# Designing an antibody Fv against a Cupriavidus DUF2795 protein

A lone phenylalanine, flanked by an aspartate and a proline, sits in a loop of the target, a DUF2795 domain-containing protein from Cupriavidus. Every structure and outcome here comes from a model's prediction, not from an experiment.

Target sequence: MTQKQTDQGKSGSSGKGAAQGGKGGEGGREEPSPIDVQKSLKGIDFPATKDDILSRARDGGASEEVMAELEQLPERDYDSPAEISRELGKLH

Starting Fv: VH: EVQLVQSGAEVKKPGASVKVSCKASGYTVTDHSTHWVRQAPGQGLEWIGYIYPFYEITTYRRKFQGRVTMTADTSTSTVYMELSSLRSEDTAVYYCARGNDETMSLDYWGQGTLVTVSS VL: DVQVTQSPSSLSASVGDRVTITCRSSQSLLHPDGNNRLSWYLHKPGKAPQLLIYEASNLESGVPDRFSGSGSGTDFTLTISSLQPEDFATYYCQQSTRGTVTFGQGTKVEIK

The predicted pose of the binder on its target:
């Protein structure tokens, strides 16, 4: 799926954009709430790799919806929660 | 229209605690990191740490670990920093600042809160 | 910890002068995304710090174009092409890599 967000780089709240931008072309796909993503990453250490993020989320009890969202993050190092939020915003 | 407004000046005795508030408007406070930075008289800027309410993450500079606590009240769009076991060298102007999601810079700052610690 | 050191600690200049301030990092600030995690701030007594430059070379909105930033990796420069009366202030560089923030010690720019 290549439903690109054309507004990447805008300094908006990525969490809000993600919640408002739920746009699976087929419908029926629900985006996880930002709070559910937040809970799954509580206490994550930085810098973090994608694998670190996924591992933290699993350990935090992340739902299948949260894990599916995080699996779409690019493979790279993340230096802060802001970087994760930015990449999640781009997915929507 | 983005604004950060801090609580007023405080005078404290050594050993006490201080809690400084930072009320955000013009954006959703949970969606950004909020950093705290202080400047003691005659000194440069010193980073204390940050809170990112969306992820329930706090990170403190090691020198402050154990003495600082950052919290957020999302219903009032307010972030707090509490510093305990105050000493005279904690006398400083304390600033809150918003972390920019894309650049990792501190793009908007509060007006500062003078905290004076004296016997 | 990543340390950043500014040079000079202070300087005296006249209105109209070109001013150059350097910032050197103990470790590279170049992020894998190709951007440097280095910002520059202006700070005047009694006022909040003001962001001037982000990602080493990008001018923040509303900042006059007499300010510019350059450099990559460990060596960075802030330049003021023609100093104005409102530019007498202390300038700070700031790194934001590896999960922490560090400020340089500051460079005070004073009227000659």
């Amino acid at each position: 799926m290549t439903q690109k967000q054309t507004d990447q780089g805008k300094s908006g709240s990525s969490g809000k954009g993600a919640a408002q931008g739920g746009k699976g072309g087929e419908g029926g796909r629900e985006e996880p709430s930002p709070i559910d993503v937040q809970k799954s990453l509580k206490g994550i250490d930085f810098p973090a790799t994608k694998d670190d993020i996924l591992s933290r989320a699993r350990d935090g009890g992340a739902s299948e919806e949260v894990m599916a969202e995080l699996e779409q993050l690019p493979e790279r190092d993340y230096d802060s929660p802001a970087e994760i939020s930015r990449e999640l915003g781009k997915l929507h | 229209e983005v604004q950060l407004v801090q609580s007023g000046a405080e005078v404290k005795k050594p050993g006490a605690s201080v809690k400084v508030s930072c009320k955000a408007s013009g954006y959703t406070v949970t969606d950004h990191s909020t950093h705290w930075v202080r400047q003691a008289p005659g000194q440069g800027l010193e980073w204390i740490g940050y809170i990112y309410p969306f992820y329930e993450i706090t990170t403190y500079r090691r020198k402050f670990q154990g003495r600082v606590t950052m919290t957020a009240d999302t219903s009032t769009s307010t972030v707090y920093m509490e510093l305990s076991s105050l000493r005279s060298e904690d006398t400083a102007v304390y600033y809150c600042a918003r972390g920019n999601d894309e650049t990792m810079s501190l793009d908007y700052w509060g007006q500062g809160t003078l905290v004076t610690v004296s016997s | 910890d990543v340390q950043v050191t500014q040079s000079p600690s202070s300087l005296s200049a006249s209105v109209g002068d070109r001013v150059t301030i350097t910032c050197r990092s103990s470790q590279s600030l170049l992020h894998p995304d190709g951007n440097n995690r280095l910002s520059w701030y202006l700070h005047k007594p009694g006022k909040a710090p003001q962001l001037l430059i982000y990602e080493a070379s990008n001018l923040e909105s509303g900042v006059p174009d007499r300010f510019s930033g350059s450099g990559s990796g460990t060596d960075f420069t802030l330049t003021i092409s023609s100093l104005q009366p409102e530019d007498f202030a202390t300038y700070y560089c700031q790194q934001s890599t590896r999960g922490t923030v560090t400020f340089g010690q500051g460079t005070k720019v004073e009227i000659k």

Each antibody chain is numbered sequentially, and residues not marked heavy or light belong to the target. Each candidate is built on the template, the best design so far, and its substitutions carry forward only if it becomes the new template.

## The light-chain loops and CDR-H2

Does light R98E, in CDR-L3, strengthen, weaken or preserve predicted binding, starting from a pose too uncertain to assign contacts? It preserves it, by this estimate. Reversing the charge leaves the pose unresolved.

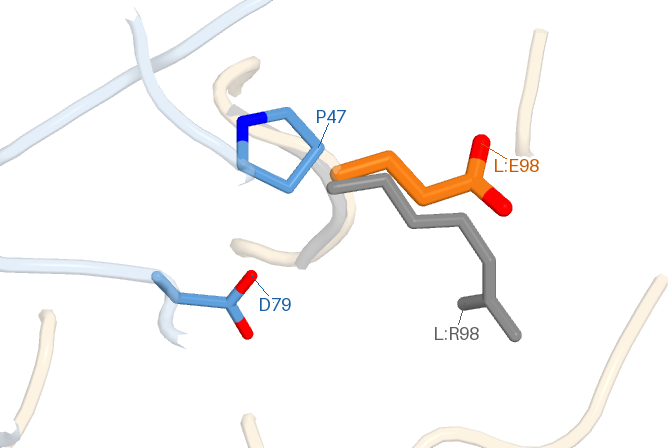
Light R98E is overlaid near target Pro47 and Asp79, with the old side chain gray, the new one orange and target residues blue. Throughout, dashed lines are the polar contacts of just the one model drawn; the description keeps to bonds found in a majority of the models.

Is heavy Y55V, which replaces a CDR-H2 tyrosine with unknown partners, expected to be a stronger or weaker binder than the template? Weaker, the model predicts. Valine may offer too little surface, though there is no reliable pose to confirm this.

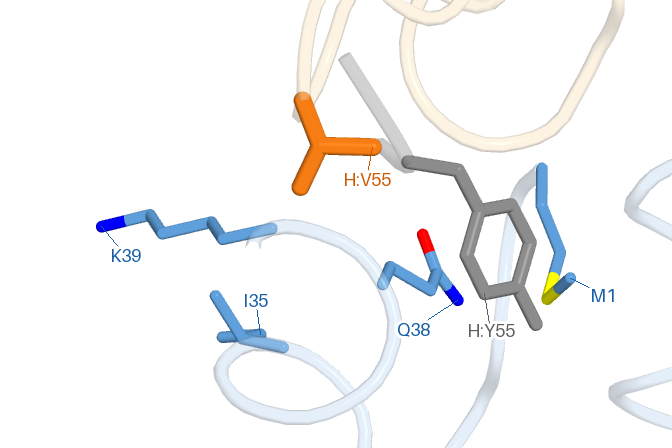
Heavy Y55V is overlaid near target Ile35, Gln38 and Lys39.

What is the effect of heavy Y52W, at another CDR-H2 tyrosine whose contacts are undefined? Neutral: predicted binding is essentially unaltered. The larger ring seems tolerated but does not settle the Fv's placement.

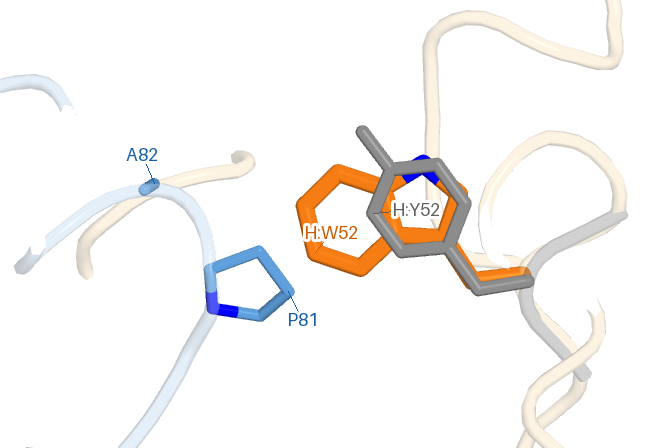
Heavy Y52W is overlaid near target Pro81 and Ala82.

With light R37K, at a CDR-L1 arginine with no assigned partner, is the Fv expected to bind more tightly or more loosely? Neither; it is predicted to bind about as well. Lysine keeps the positive charge and makes no consistent contact with the target.

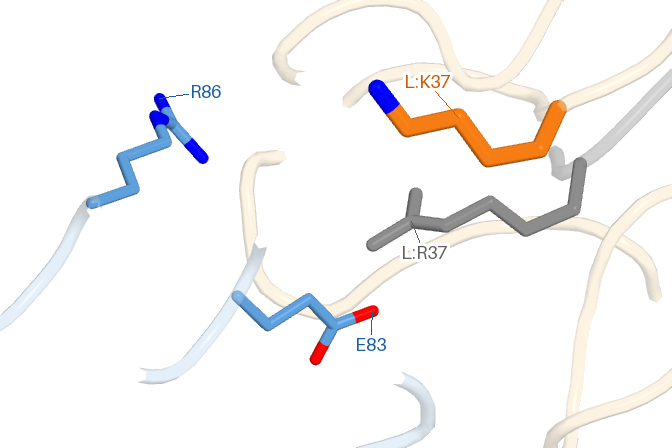
Light R37K appears with target Glu83 and Arg86.

Does heavy Y55L, again at a tyrosine that cannot be placed, improve predicted affinity? No, computed affinity drops, and the pose stays uncertain. Since valine and leucine both fall short, the position probably needs the ring or its hydroxyl.

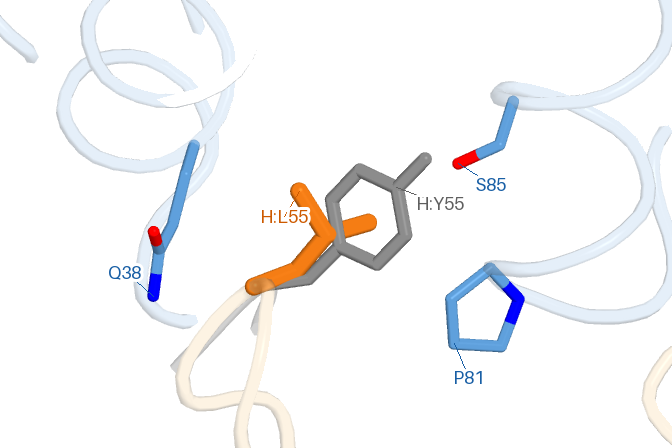
Heavy Y55L is overlaid near target Gln38, Pro81 and Ser85.

What is the verdict on heavy T28G/F54V with light G99Y, at CDR-H1, CDR-H2 and CDR-L3 positions whose contacts are unknown? Unfavourable; predicted binding goes down. Two side chains shrink while another grows, and no dependable structure shows which change matters.

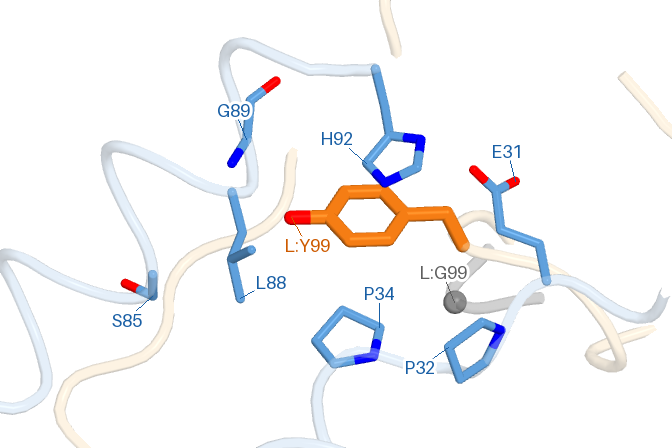
Light G99Y is overlaid near target Pro34, Ser85 and Leu88.

Does heavy F54N, exchanging an unplaced CDR-H2 ring for a small amide, strengthen, weaken or preserve modelled binding? It preserves it, by this estimate. The asparagine rests against Gln38 and forms a backbone hydrogen bond with it, perhaps compensating for the lost ring.

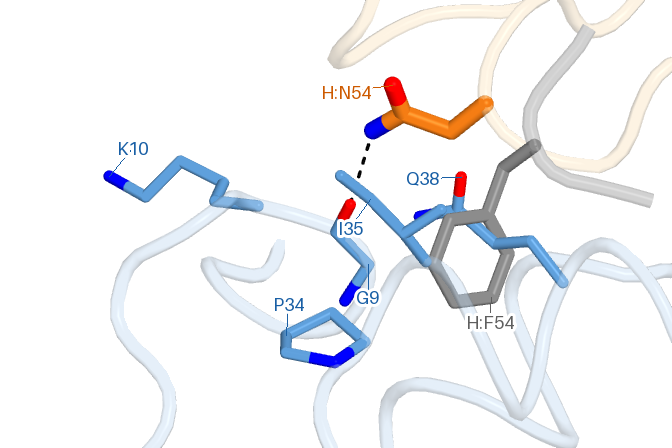
Heavy F54N appears with target Pro34, Ile35 and Gln38.

Is light R98N, at the CDR-L3 arginine with unresolved contacts, expected to make a stronger or weaker binder? Stronger, by prediction, and this candidate becomes the template. A pose emerges in which the asparagine grazes Pro47 and Asp79. Such faint contacts explain little, but a short, neutral side chain may fit better than arginine or glutamate.

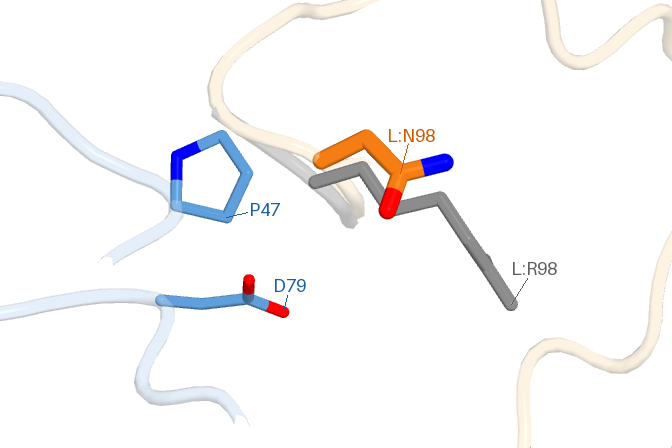
Light R98N is overlaid near target Pro47 and Asp79.

## Around the target loop from Lys42 to Pro47

What is the effect of heavy E56S, where the CDR-H2 glutamate brushes Lys4, Lys42 and Gly43? Strongly unfavourable: predicted binding suffers greatly. The pose becomes uncertain, suggesting that a negative charge near the lysines matters more than such slight contact implies.

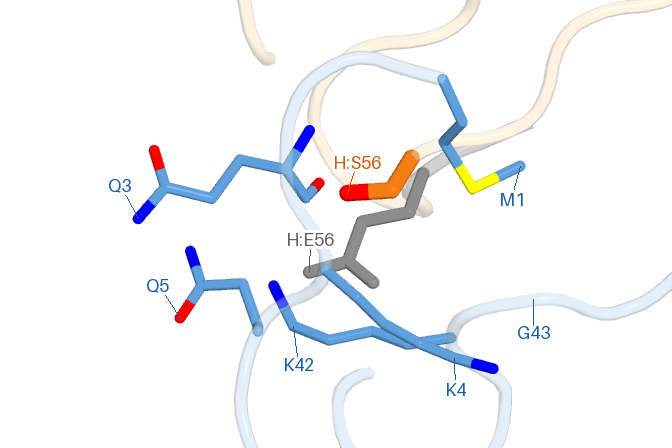
Heavy E56S is laid onto the earlier pose near target Lys4, Lys42 and Gly43.

Is heavy F54W with light D33Y/N98Y expected to bind more tightly or more loosely? In the template, heavy Phe54 lies against Ile35, Gln38 and Lys42, light Asp33 forms a salt bridge with Arg86 near the like-charged Glu83, and light Asn98 skims Pro47 and Asp79. The candidate is predicted to bind far more loosely, with no clear pose. Losing the salt bridge or crowding the interface could be responsible, but the effects cannot be separated.

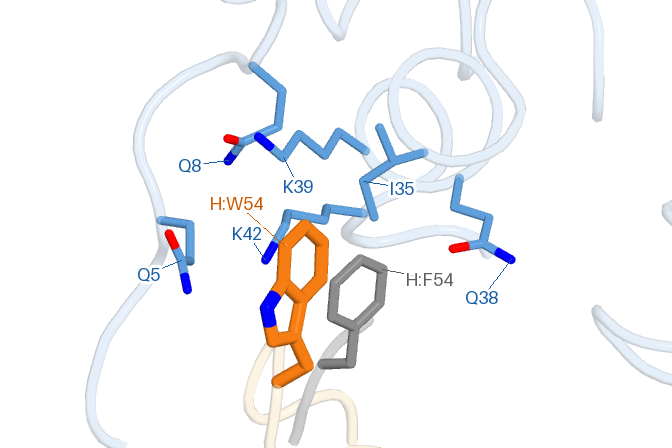
Heavy F54W is laid onto the earlier pose near target Ile35, Gln38 and Lys42.

Does heavy Y52K/I57T with light G99F improve predicted affinity? Beforehand, heavy Tyr52 leans on Pro81, heavy Ile57 meets Ile44 and Phe46, and light Gly99 just reaches Phe46, Pro47 and Asp79. No, computed affinity drops sharply, and the placement becomes unreliable. Polar side chains may suit these hydrophobic contacts poorly, or the new ring may lack room; no single substitution can be blamed.

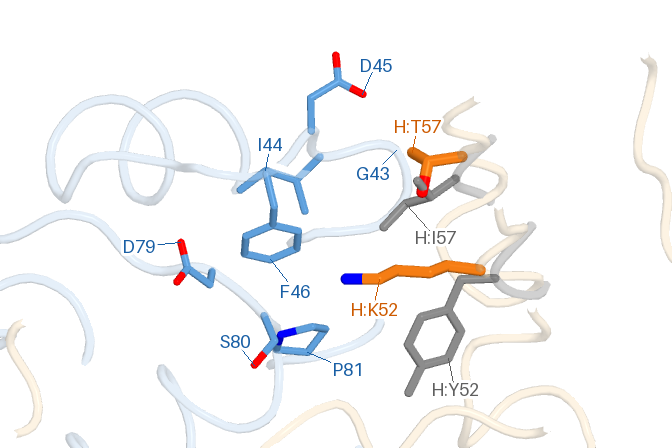
Heavy Y52K/I57T appears with target Ile44, Phe46 and Pro81.

What is the verdict on light G99A, at that same glycine beside Phe46, Pro47 and Asp79? Very favourable; predicted binding goes up by a large margin, and the alanine joins the template. The pose shifts and the alanine settles against Phe46. Its methyl group plausibly supplies a snug hydrophobic contact and may also stiffen the loop.

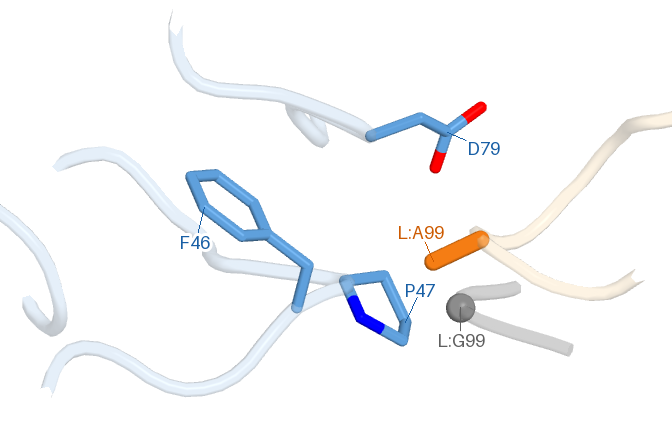
Light G99A appears with target Phe46, Pro47 and Asp79.

## CDR-H3 and CDR-L1

Does heavy L106F, at a CDR-H3 leucine without stable target contact, strengthen, weaken or preserve computed binding? It preserves it, by this estimate. The phenylalanine finds no lasting partner either. The pose shifts and heavy Glu102 leaves Ala82, apparently at little net cost.

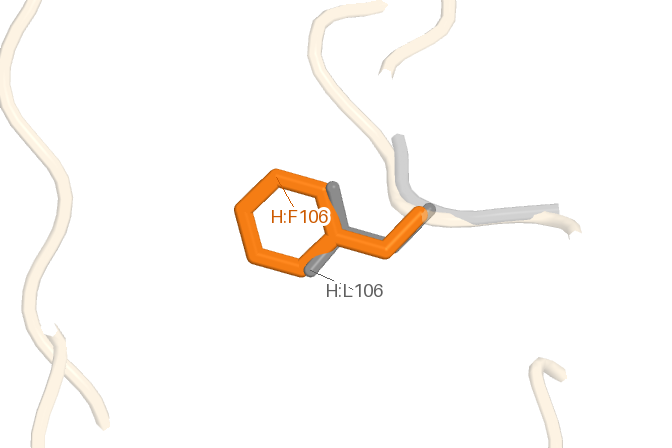
Heavy L106F is shown with no target residue near enough to draw.

Is heavy M104Y/L106F with light H31G expected to be a stronger or weaker binder? Neither heavy Met104 nor heavy Leu106 holds a target contact, while light His31 sits against Glu83 and hydrogen-bonds to it. Stronger, the model predicts, and all three substitutions enter the template.

In a shifted pose, heavy Tyr104 lies across Asp79, Ser80 and Glu83, hydrogen-bonding to the latter two, while heavy Phe106 and light Gly31 make no steady contact. Heavy Asp101 now meets Ser80. Light Arg37 gains a salt bridge with Asp79 and trades one like-charged neighbour, Arg86, for another, Arg76. The tyrosine's ring and hydroxyl seem well suited to this polar patch, although this candidate does not isolate their contribution.

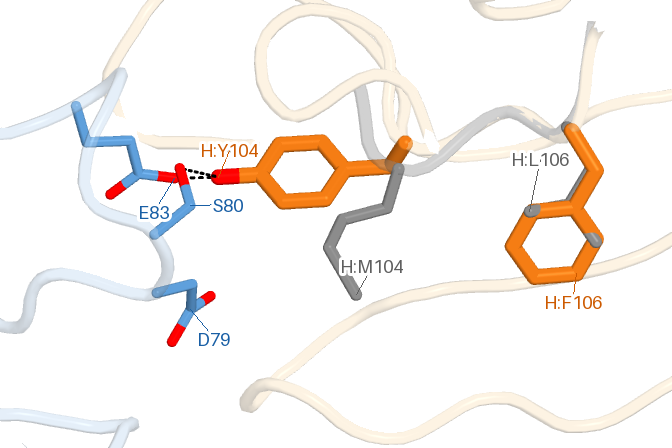
Heavy M104Y/L106F appears with target Asp79, Ser80 and Glu83.

## Heavy-chain contacts at Lys42 and Ser80

What is the effect of heavy E56S on this template, where the glutamate presses against Lys42? Unfavourable: predicted binding suffers. Serine only grazes Gly43, the pose moves, and heavy Phe54 loses its backbone hydrogen bond with Lys42. The longer, acidic side chain probably helps hold CDR-H2 beside that lysine.

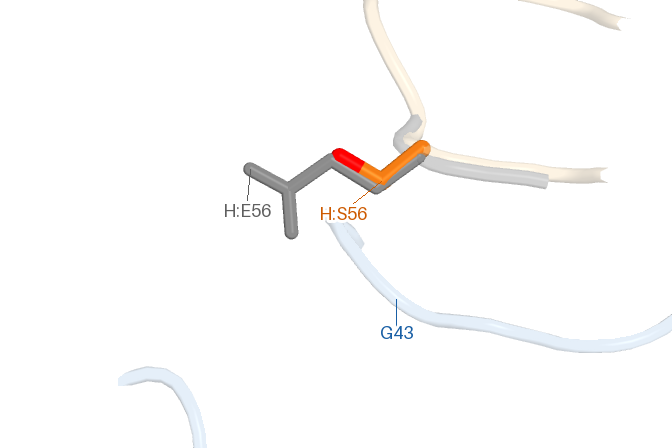
Heavy E56S is overlaid near target Gly43.

With heavy E56W replacing the same glutamate against Lys42, is the Fv expected to bind more tightly or more loosely? Far more loosely, by prediction. Tryptophan contacts Lys39 and Lys42, but the Fv shifts, and heavy Phe54 loses Ile35, Lys39 and its backbone hydrogen bond with Lys42. Heavy Tyr55, Ile57 and Asp101 gain contacts with target Ser85, Pro81 and Arg86 respectively, which apparently do not compensate. Bulk seems a poor substitute for glutamate's charge and shape.

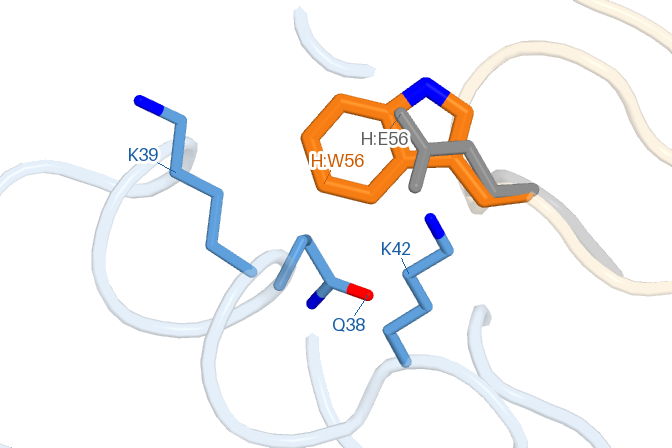
Heavy E56W is overlaid near target Gln38, Lys39 and Lys42.

Does heavy Y104A, removing the ring that covers Asp79, Ser80 and Glu83, improve predicted affinity? No, computed affinity drops. Alanine keeps no regular target contact, and the pose shifts, giving heavy Glu102 a backbone hydrogen bond with Arg86. This single substitution supports the inference that the tyrosine's packing and hydrogen bonds contribute in their own right.

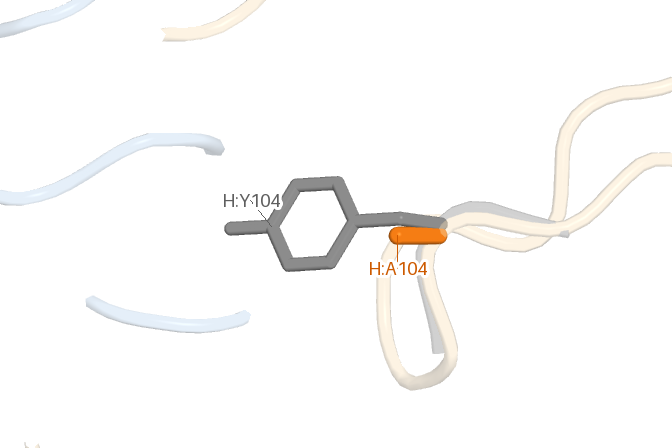
Heavy Y104A is overlaid with no target residue near enough to draw.

## The whole interface

The best design carries heavy M104Y/L106F and light H31G/R98N/G99A. It is predicted to bind far better than the starting Fv, and its interface is modelled with confidence.

Its sequence: VH: EVQLVQSGAEVKKPGASVKVSCKASGYTVTDHSTHWVRQAPGQGLEWIGYIYPFYEITTYRRKFQGRVTMTADTSTSTVYMELSSLRSEDTAVYYCARGNDETYSFDYWGQGTLVTVSS VL: DVQVTQSPSSLSASVGDRVTITCRSSQSLLGPDGNNRLSWYLHKPGKAPQLLIYEASNLESGVPDRFSGSGSGTDFTLTISSLQPEDFATYYCQQSTNATVTFGQGTKVEIK

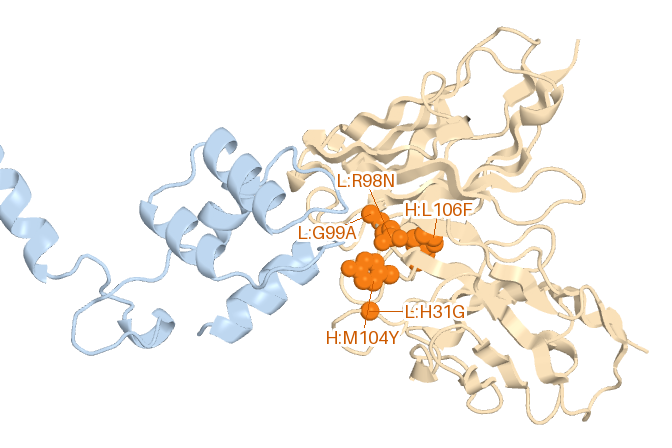
The whole complex shows the target in pale blue, the Fv in pale orange and side chains that differ from the start as orange spheres.

What does this target want from a binder? Around Phe46, the predictions favour compact hydrophobic side chains: light Ala99 against the ring, and heavy Ile57 against both it and Ile44. Next door, they prefer neutral light Asn98, with its backbone hydrogen bond to Asp79, over arginine or glutamate. Across Asp79, Ser80 and Glu83, they favour heavy Tyr104, which can both pack and hydrogen-bond.

In CDR-H2, they favour acidic heavy Glu56 beside Lys42 and aromatic heavy Tyr55 against Gln38, Leu41 and Pro81. Heavy Tyr52 and heavy Phe54 add packing, though the starting Fv tolerates tryptophan and asparagine there, respectively. Modelled salt bridges join light Asp33 to Arg86 and light Arg37 to Asp79 and Glu83.

The predictions argue against serine or tryptophan at heavy 56, valine or leucine at heavy 55, and alanine at heavy 104. Large rings at light 33, 98 or 99 and polar replacements at heavy 52 and 57 also look risky, but that evidence comes only from combined substitutions.